Designing an antibody Fv against a PELOTA RNA-binding domain protein

The target is a bacterial PELOTA RNA-binding domain-containing protein: MDEHGVTDVNLIKPGIGEATRVLLRRKPELLILRDASEARVAHLVALAREKGVSVEIDVSLPYYATALIRSVRNA

The starting Fv, numbered sequentially along each chain: VH: EVQLVESGGSVVQPGRALRLSCAASGITFNTHLSYWVRQAPGKGLEWLGVISYSGLFEYYADSVKGRFTISRDNSKNTLYLQMNSLRIEDTAVYYCAKMDLAESEDEEVEEVWGQGTTVTVSS VL: QSVLTQPRSVSGSPGQSVTISCTGTSSDTEFFNLISWYQQHPGKAPKFMIYDVNRRASGVPDRFSGSKSGNTASLIISGLQAEDEADYYCSSFDGSKGFVFGGGTQLTVL

Backbone model:
């Protein structure tokens, strides 16, 4: 997560389940996926499009999906 | 105060169609998800489907997929359930519900339910 | 996630605590952070009580609480009151089917 500028681990919601919880109820700043064509994240892609949430691809992360509630890049 | 009122429930024969409406008052532009749920007499709750505000996120239960369609008219703040090819087992009270988008992780999630409209399918 | 299993009924006396369980399959734990609980009195619409395992909805008294362990979620009602007599449903999300309900639990206050 360090390359995404996050300094508070409570703002990182790793895993499909946590990303789903966030996107079903809230608007995270960023959704990170390993593979946007993966069937198990199709609902996350749809929810992100619905709310205008940016989606980035990062195959290096251990989770198929991660939601960032806030990203701090210039702190 | 947000209130939801379902309408359109009636007695219909098998094979017919029916459209239910869910009118909301007091809801502004923060609506995120809208749902339909039913409850057959003496039975438990069954999620029927969900649609997001713009319709890009949408799911249906297997029991109704292909027969029921959720839609919305955002200018009238109204949710619809189009029910085609009705069967006797579709007899139920039909509820609508809405969930508003929470702005922050600390904000309480708000979910509001209507009081239901009754659909009876009998010959 | 196919089925959320709840006991058919539970009972308790006023002032006691009761626990209502909601069990998914072992493959369901991915979405168990989304477990919600609903209360339904006879002839009334369901009421949103607990969401995201342990967060109370607005206006819900703090004697209602939630927890999970593995693939089992629990609704705990302490200081049981007569008006708590109702049906209780757990609910979660299934990535292929959307939202699902458990079968419901009838709570009787004796």
């Amino acid at each position: 997560m360090d390359e995404h500028g996050v300094t508070d681990v409570n703002l990182i919601k790793p895993g499909i389940g946590e990303a789903t919880r966030v996107l079903l109820r809230r608007k995270p700043e960023l959704l990170i996926l390993r593979d946007a064509s993966e069937a198990r994240v199709a609902h996350l892609v749809a929810l992100a499009r619905e709310k205008g949430v940016s989606v980035e691809i990062d195959v290096s992360l251990p989770y198929y999906a991660t939601a960032l509630i806030r990203s701090v890049r210039n702190a | 105060e947000v209130q939801l009122v379902e309408s359109g429930g009636s007695v219909v024969q098998p094979g017919r169609a029916l459209r239910l409406s869910c009118a909301a008052s007091g809801i502004t532009f923060n609506t995120h998800l809208s749902y339909w749920v039913r409850q057959a007499p003496g039975k438990g709750l069954e999620w029927l489907g969900v649609i997001s505000y713009s319709g890009l996120f949408e799911y249906y239960a297997d029991s109704v997929k292909g027969r029921f369609t959720i839609s919305r008219d955002n200018s009238k703040n109204t949710l619809y359930l189009q029910m085609n090819s009705l069967r006797i087992e579709d007899t139920a009270v039909y509820y609508c519900a809405k969930m508003d988008l929470a702005e922050s992780e600390d904000e309480e999630v708000e979910e509001v339910w209507g009081q239901g409209t009754t659909v009876t399918v009998s010959s | 996630q196919s089925v959320l299993t709840q006991p058919r009924s539970v009972s308790g006396s006023p002032g006691q605590s009761v626990t209502i369980s909601c069990t998914g399959t072992s493959s369901d734990t991915e979405f168990f952070n989304l477990i919600s609980w609903y209360q339904q009195h006879p002839g009334k619409a369901p009421k949103f009580m607990i969401y995201d395992v342990n967060r109370r909805a607005s206006g819900v008294p703090d004697r209602f609480s939630g927890s999970k362990s593995g693939n089992t979620a629990s609704l705990i009602i302490s200081g049981l009151q007569a008006e708590d007599e109702a049906d209780y449903y757990c609910s979660s999300f299934d990535g292929s089917k959307g939202f699902v309900f458990g079968g419901g639990t009838q709570l009787t206050v004796l």

All structures and binding effects here come from calculation, not experiment.

1. VH H32F + VH L56Y + VL L34I is predicted to strengthen binding and becomes the current lead. In CDR-H1, H32 hydrogen-bonded to the backbone of target L23 and L24, whereas F32 rests against target L24, E50 and K51. An aromatic ring plausibly suits the leucine and the lysine's hydrocarbon stem. VH Y56 and VL I34 keep their predecessors' contacts, and no mutation can be credited alone.

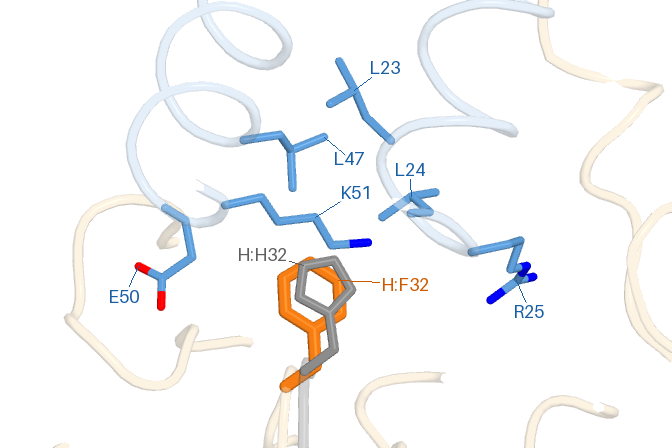
VH H32F near target L23, L24, E50 and K51, with the old side chain gray, the new one orange and target residues blue. Throughout, dashed lines are the polar contacts of just the one model drawn; the description keeps to bonds found in a majority of the models.

2. With VH S54T + VL E30G + VL Y51M, predicted affinity decreases sharply. T54 preserves the hydrogen bonds to target E50, so the VL changes look more suspect. Glycine removes the CDR-L1 side chain that lay against target I16, and methionine only grazes target R25, where the framework tyrosine offered a flat ring to pack against.

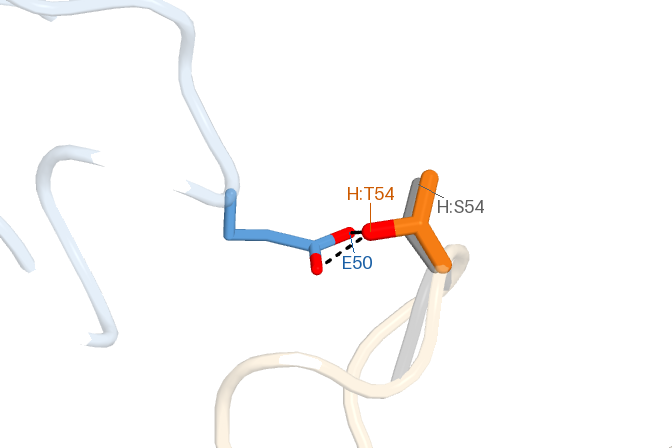
VH S54T beside target E50.

3. VH Y56D + VL I34P + VL Y51F is strongly disfavored by the calculation. In CDR-H2, D56 gives up the tyrosine's packing on target R49 and E50 and its backbone hydrogen bond to E50. P34 loses target T20 and may distort CDR-L1, since neighboring VL F31 also lets go of target I16 and G17. F51 still lies against target R25.

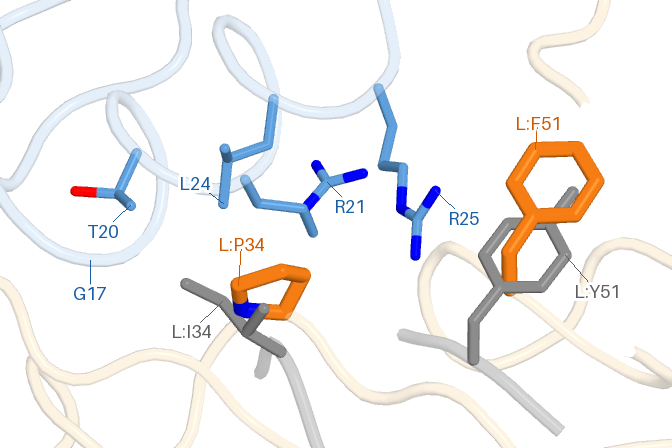
VL I34P + VL Y51F with target T20, R21, L24 and R25.

4. The modelled interaction gets stronger with VH A102I + VL F31Y, making this candidate the current lead. In CDR-H3, I102 brushes target R25, R26 and K27, where alanine only skimmed R25. Y31 keeps a ring against target I16, G17 and T20 but loses H43. Elsewhere, VH L101 gains packing on target K51. These modest shifts do not clearly explain the gain.

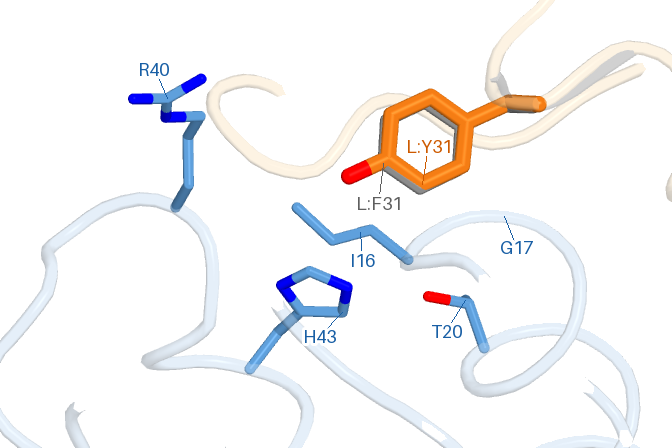
VL F31Y with target I16, G17, T20 and H43.

5. VH S54N + VH M99Q + VL I34L is predicted to be harmless but no help, so the lead stands. N54 retains the serine's hydrogen bonds to target E50, and Q99, like the methionine, hardly reaches target R25. L34 covers target T20, R21 and L24 just as isoleucine does, suggesting that either aliphatic shape fits.

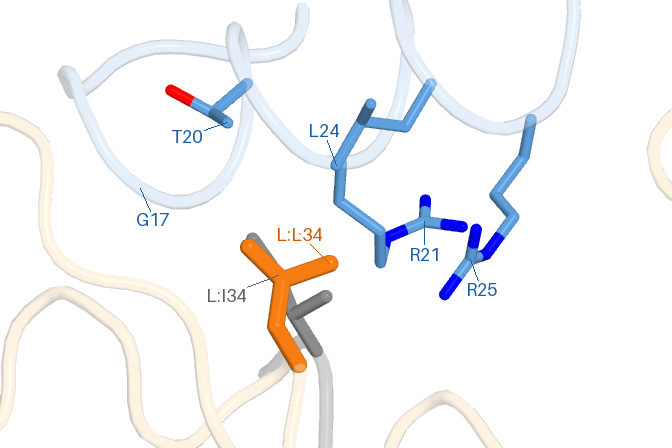
VL I34L against target T20, R21 and L24.

6. For VH S52N + VH V109Y + VL E30Q, predicted affinity falls steeply. The model cannot place this Fv with confidence, so the new contacts are unknown. In the lead, S52 hydrogen-bonds to target E50, V109 lies against target R25, and E30 meets target I16. The added bulk at either VH position may be hard to accommodate.

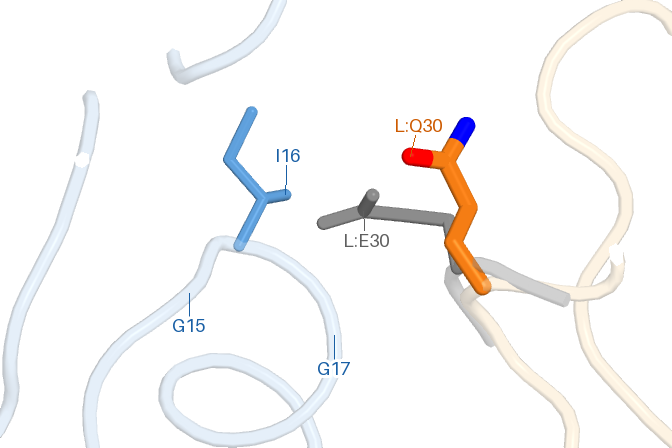
VL E30Q near target I16 and G17, overlaid on the current lead's pose.

7. VH S52E + VH Y53E + VH Y56K is predicted to be very harmful, and again no reliable pose emerges. All the replaced residues belong to the CDR-H2 stretch that hydrogen-bonds to target E50. Glutamates there would probably repel that carboxylate, while lysine lacks the broad ring that covered target R49 and E50.

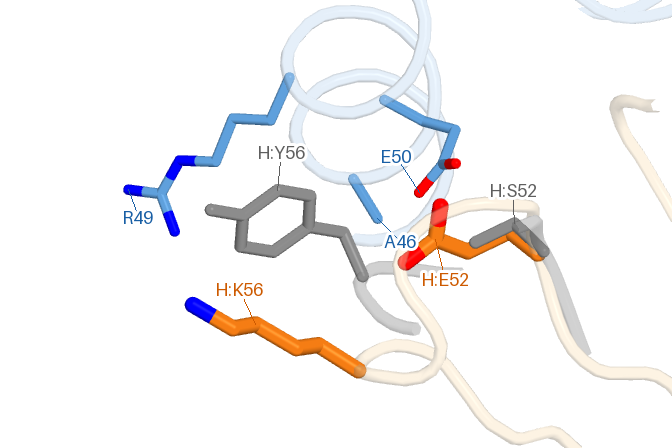
VH Y56K + VH S52E near target R49 and E50, overlaid on the current lead's pose.

8. Predicted affinity is about unchanged by VH F32L + VH S52G + VL T29V, and the lead is kept. L32 holds target L24 and K51 but loses L47 and E50. G52 gives up the serine's hydrogen bond to target E50, though VH F57 gains a backbone bond to it, perhaps compensating. Neither residue at VL 29 makes steady contact. The serine hydroxyl thus appears dispensable in this setting.

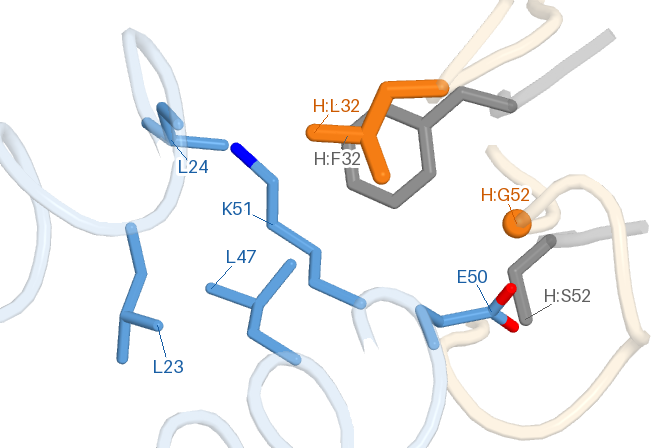
VH F32L + VH S52G with target L24, L47, E50 and K51.

9. The calculation heavily disfavors VH L33F + VL I34V + VL S36D and finds no dependable pose. L33 only brushed target L24, I34 covered target T20, R21 and L24, and S36 hydrogen-bonded to target R25. Aspartate might seem a natural partner for that arginine, but a charge in a confined site can be costly. Crowding by phenylalanine or a gap left by valine could equally be responsible.

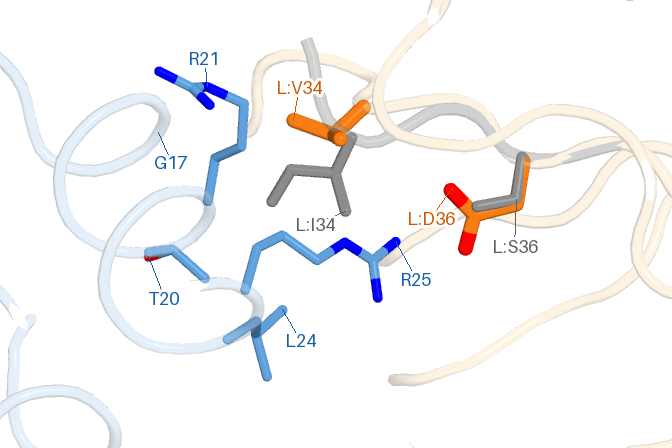
VL I34V + VL S36D near target T20, R21, L24 and R25, overlaid on the current lead's pose.

10. VH Y53D + VH L101M + VL Y31D is predicted to weaken binding greatly. D53 keeps the backbone hydrogen bond to target E50 but brings a like charge close to it. M101 makes only glancing contact with target K51, where leucine packed. D31 leaves target I16 and T20 and scarcely reaches G17, as might be expected when a short acid replaces a ring on a largely nonpolar patch.

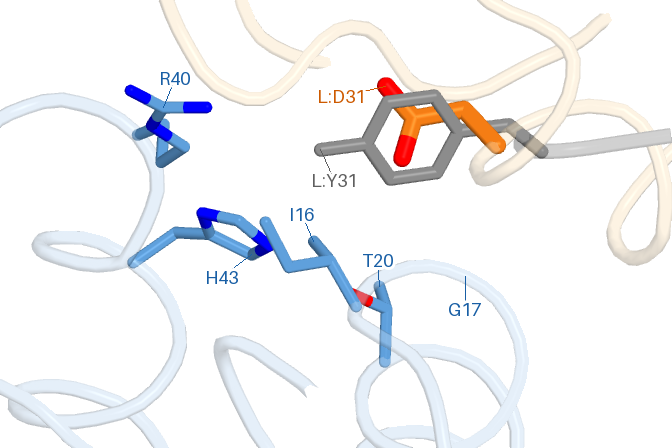
VL Y31D with target I16, G17 and T20.

11. With VH M99D + VH L101Q + VH V109Q, the modelled interaction is about as strong as before, so the lead stays. D99 forms no salt bridge with target R25, remaining as peripheral as methionine. Q101 keeps the leucine's packing on target K51, adds a hydrogen bond to it and reaches R26. Q109 meets target R25 as valine did. This part of CDR-H3 seems to tolerate polar side chains.

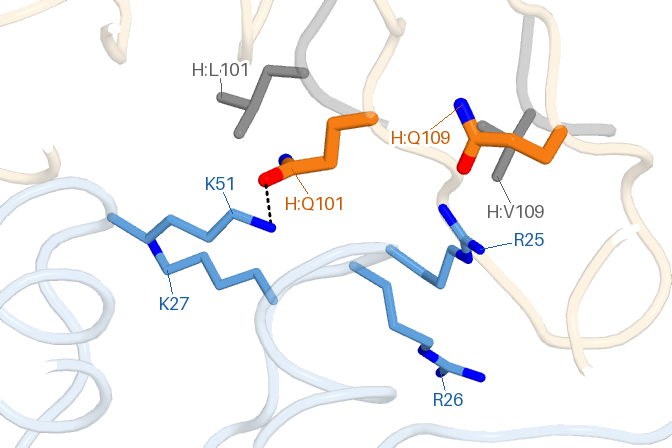
VH L101Q + VH V109Q with target R25, R26 and K51.

12. Predicted affinity increases with VH M99Q + VH L101E + VH E111M, which becomes the current lead. Q99 replaces methionine's faint contact with hydrogen bonds to target R25 and the backbone of L24. E101 trades leucine's packing for a salt bridge with target K51. VH 111 has no steady contact before or after. The charge pairing is a plausible contributor, while M99Q, which made no such bonds in candidate 5, seems to depend on its neighbors.

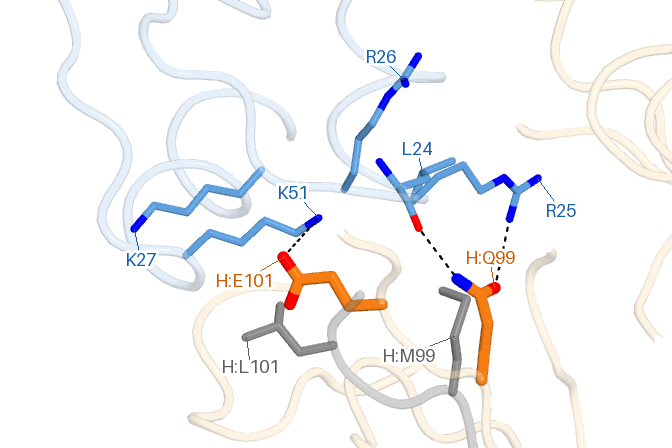
VH L101E + VH M99Q with target L24, R25 and K51.

13. VH S54N + VH D100A + VL R55K makes little difference to predicted binding and is not carried forward. N54 again keeps the hydrogen bonds to target E50 and adds some packing. VH 100 has no lasting contact as either residue. In CDR-L2, where R55 had no steady partner, K55 brings a positive charge near target R21 without an evident net penalty.

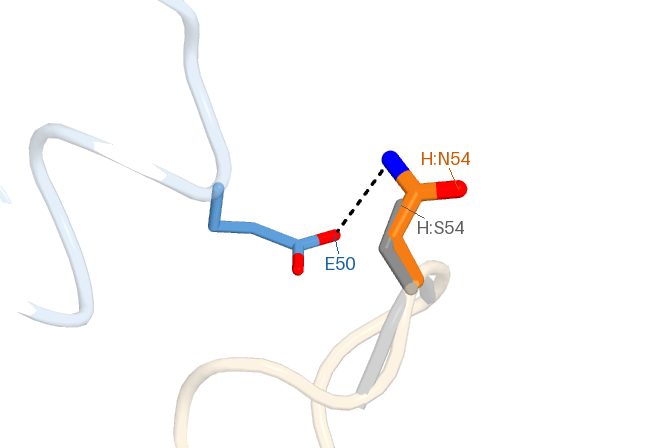
VH S54N next to target E50.

14. The modelled interaction gets much weaker with VH S52N + VH Y53H + VL I34F. N52 loses the serine's hydrogen bond to target E50. H53 keeps its backbone bond to that residue, but VH Y56 loses its own. Since glycine was tolerated at VH 52, bulk is a likelier problem than the missing hydroxyl. F34 reaches target R25 but leaves T20, possibly a poorer fit than isoleucine.

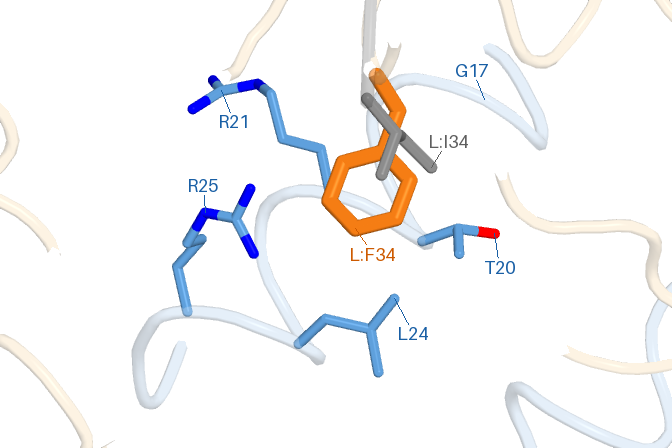
VL I34F with target T20, R21, L24 and R25.

15. VH S54N + VH V109L + VL R55K is predicted to be neutral, leaving the lead in place. N54 maintains the bonds to target E50, L109 takes over valine's packing on target R25, and K55 only grazes target R21. Elsewhere, VH E105 gains a salt bridge with target R21 while VH Q99 loses its hydrogen bond to R25, changes that may offset each other.

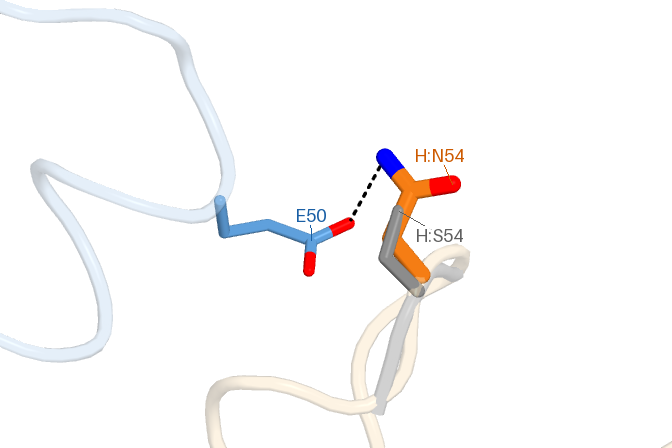
VH S54N alongside target E50.

Candidate 12 is the best design overall, with predicted binding far stronger than the starting Fv's. It carries VH H32F + L56Y + M99Q + L101E + A102I + E111M and VL F31Y + L34I: VH: EVQLVESGGSVVQPGRALRLSCAASGITFNTFLSYWVRQAPGKGLEWLGVISYSGYFEYYADSVKGRFTISRDNSKNTLYLQMNSLRIEDTAVYYCAKQDEIESEDEEVEMVWGQGTTVTVSS VL: QSVLTQPRSVSGSPGQSVTISCTGTSSDTEYFNIISWYQQHPGKAPKFMIYDVNRRASGVPDRFSGSKSGNTASLIISGLQAEDEADYYCSSFDGSKGFVFGGGTQLTVL

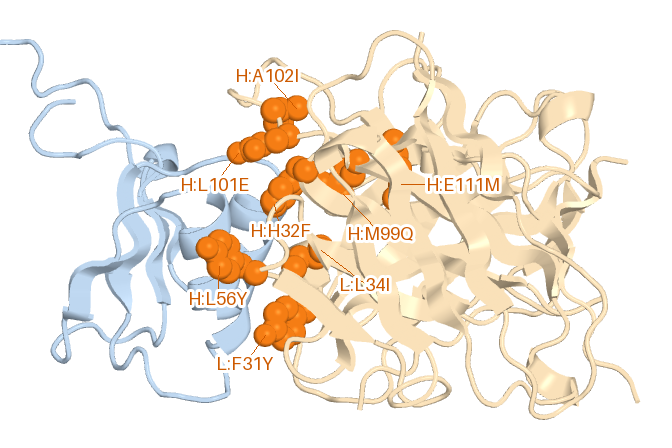
The final complex, with the target pale blue, the binder pale orange and side chains that differ from the start as orange spheres.

For this target, the predictions favor a CDR-H2 that surrounds target E50 with hydrogen bonds, many from the backbone. That goes with a small residue at VH 52, serine or asparagine at VH 54, and tyrosines at VH 53 and 56. They also favor hydrophobic cover for target L24, supplied by VH F32 and F57 and VL F93 and F99, with isoleucine or leucine at VL 34 and a ring at VL 31 against target I16, G17 and T20.

The target's basic residues are best matched in the models by well-placed acids: VH E101 with K51, VH E105 with R26, and VL D52 with R21 and R25. Target R25 also takes hydrogen bonds from VH Q99 and the backbone of VH I102, and packing from VL Y51 and VH V109.

The calculations argue against acids near target E50, larger residues at VH 52, an acid at VL 31, proline, valine or phenylalanine at VL 34, and replacing VL E30 or Y51. Each of these was tried alongside other mutations, so the warnings remain inferences.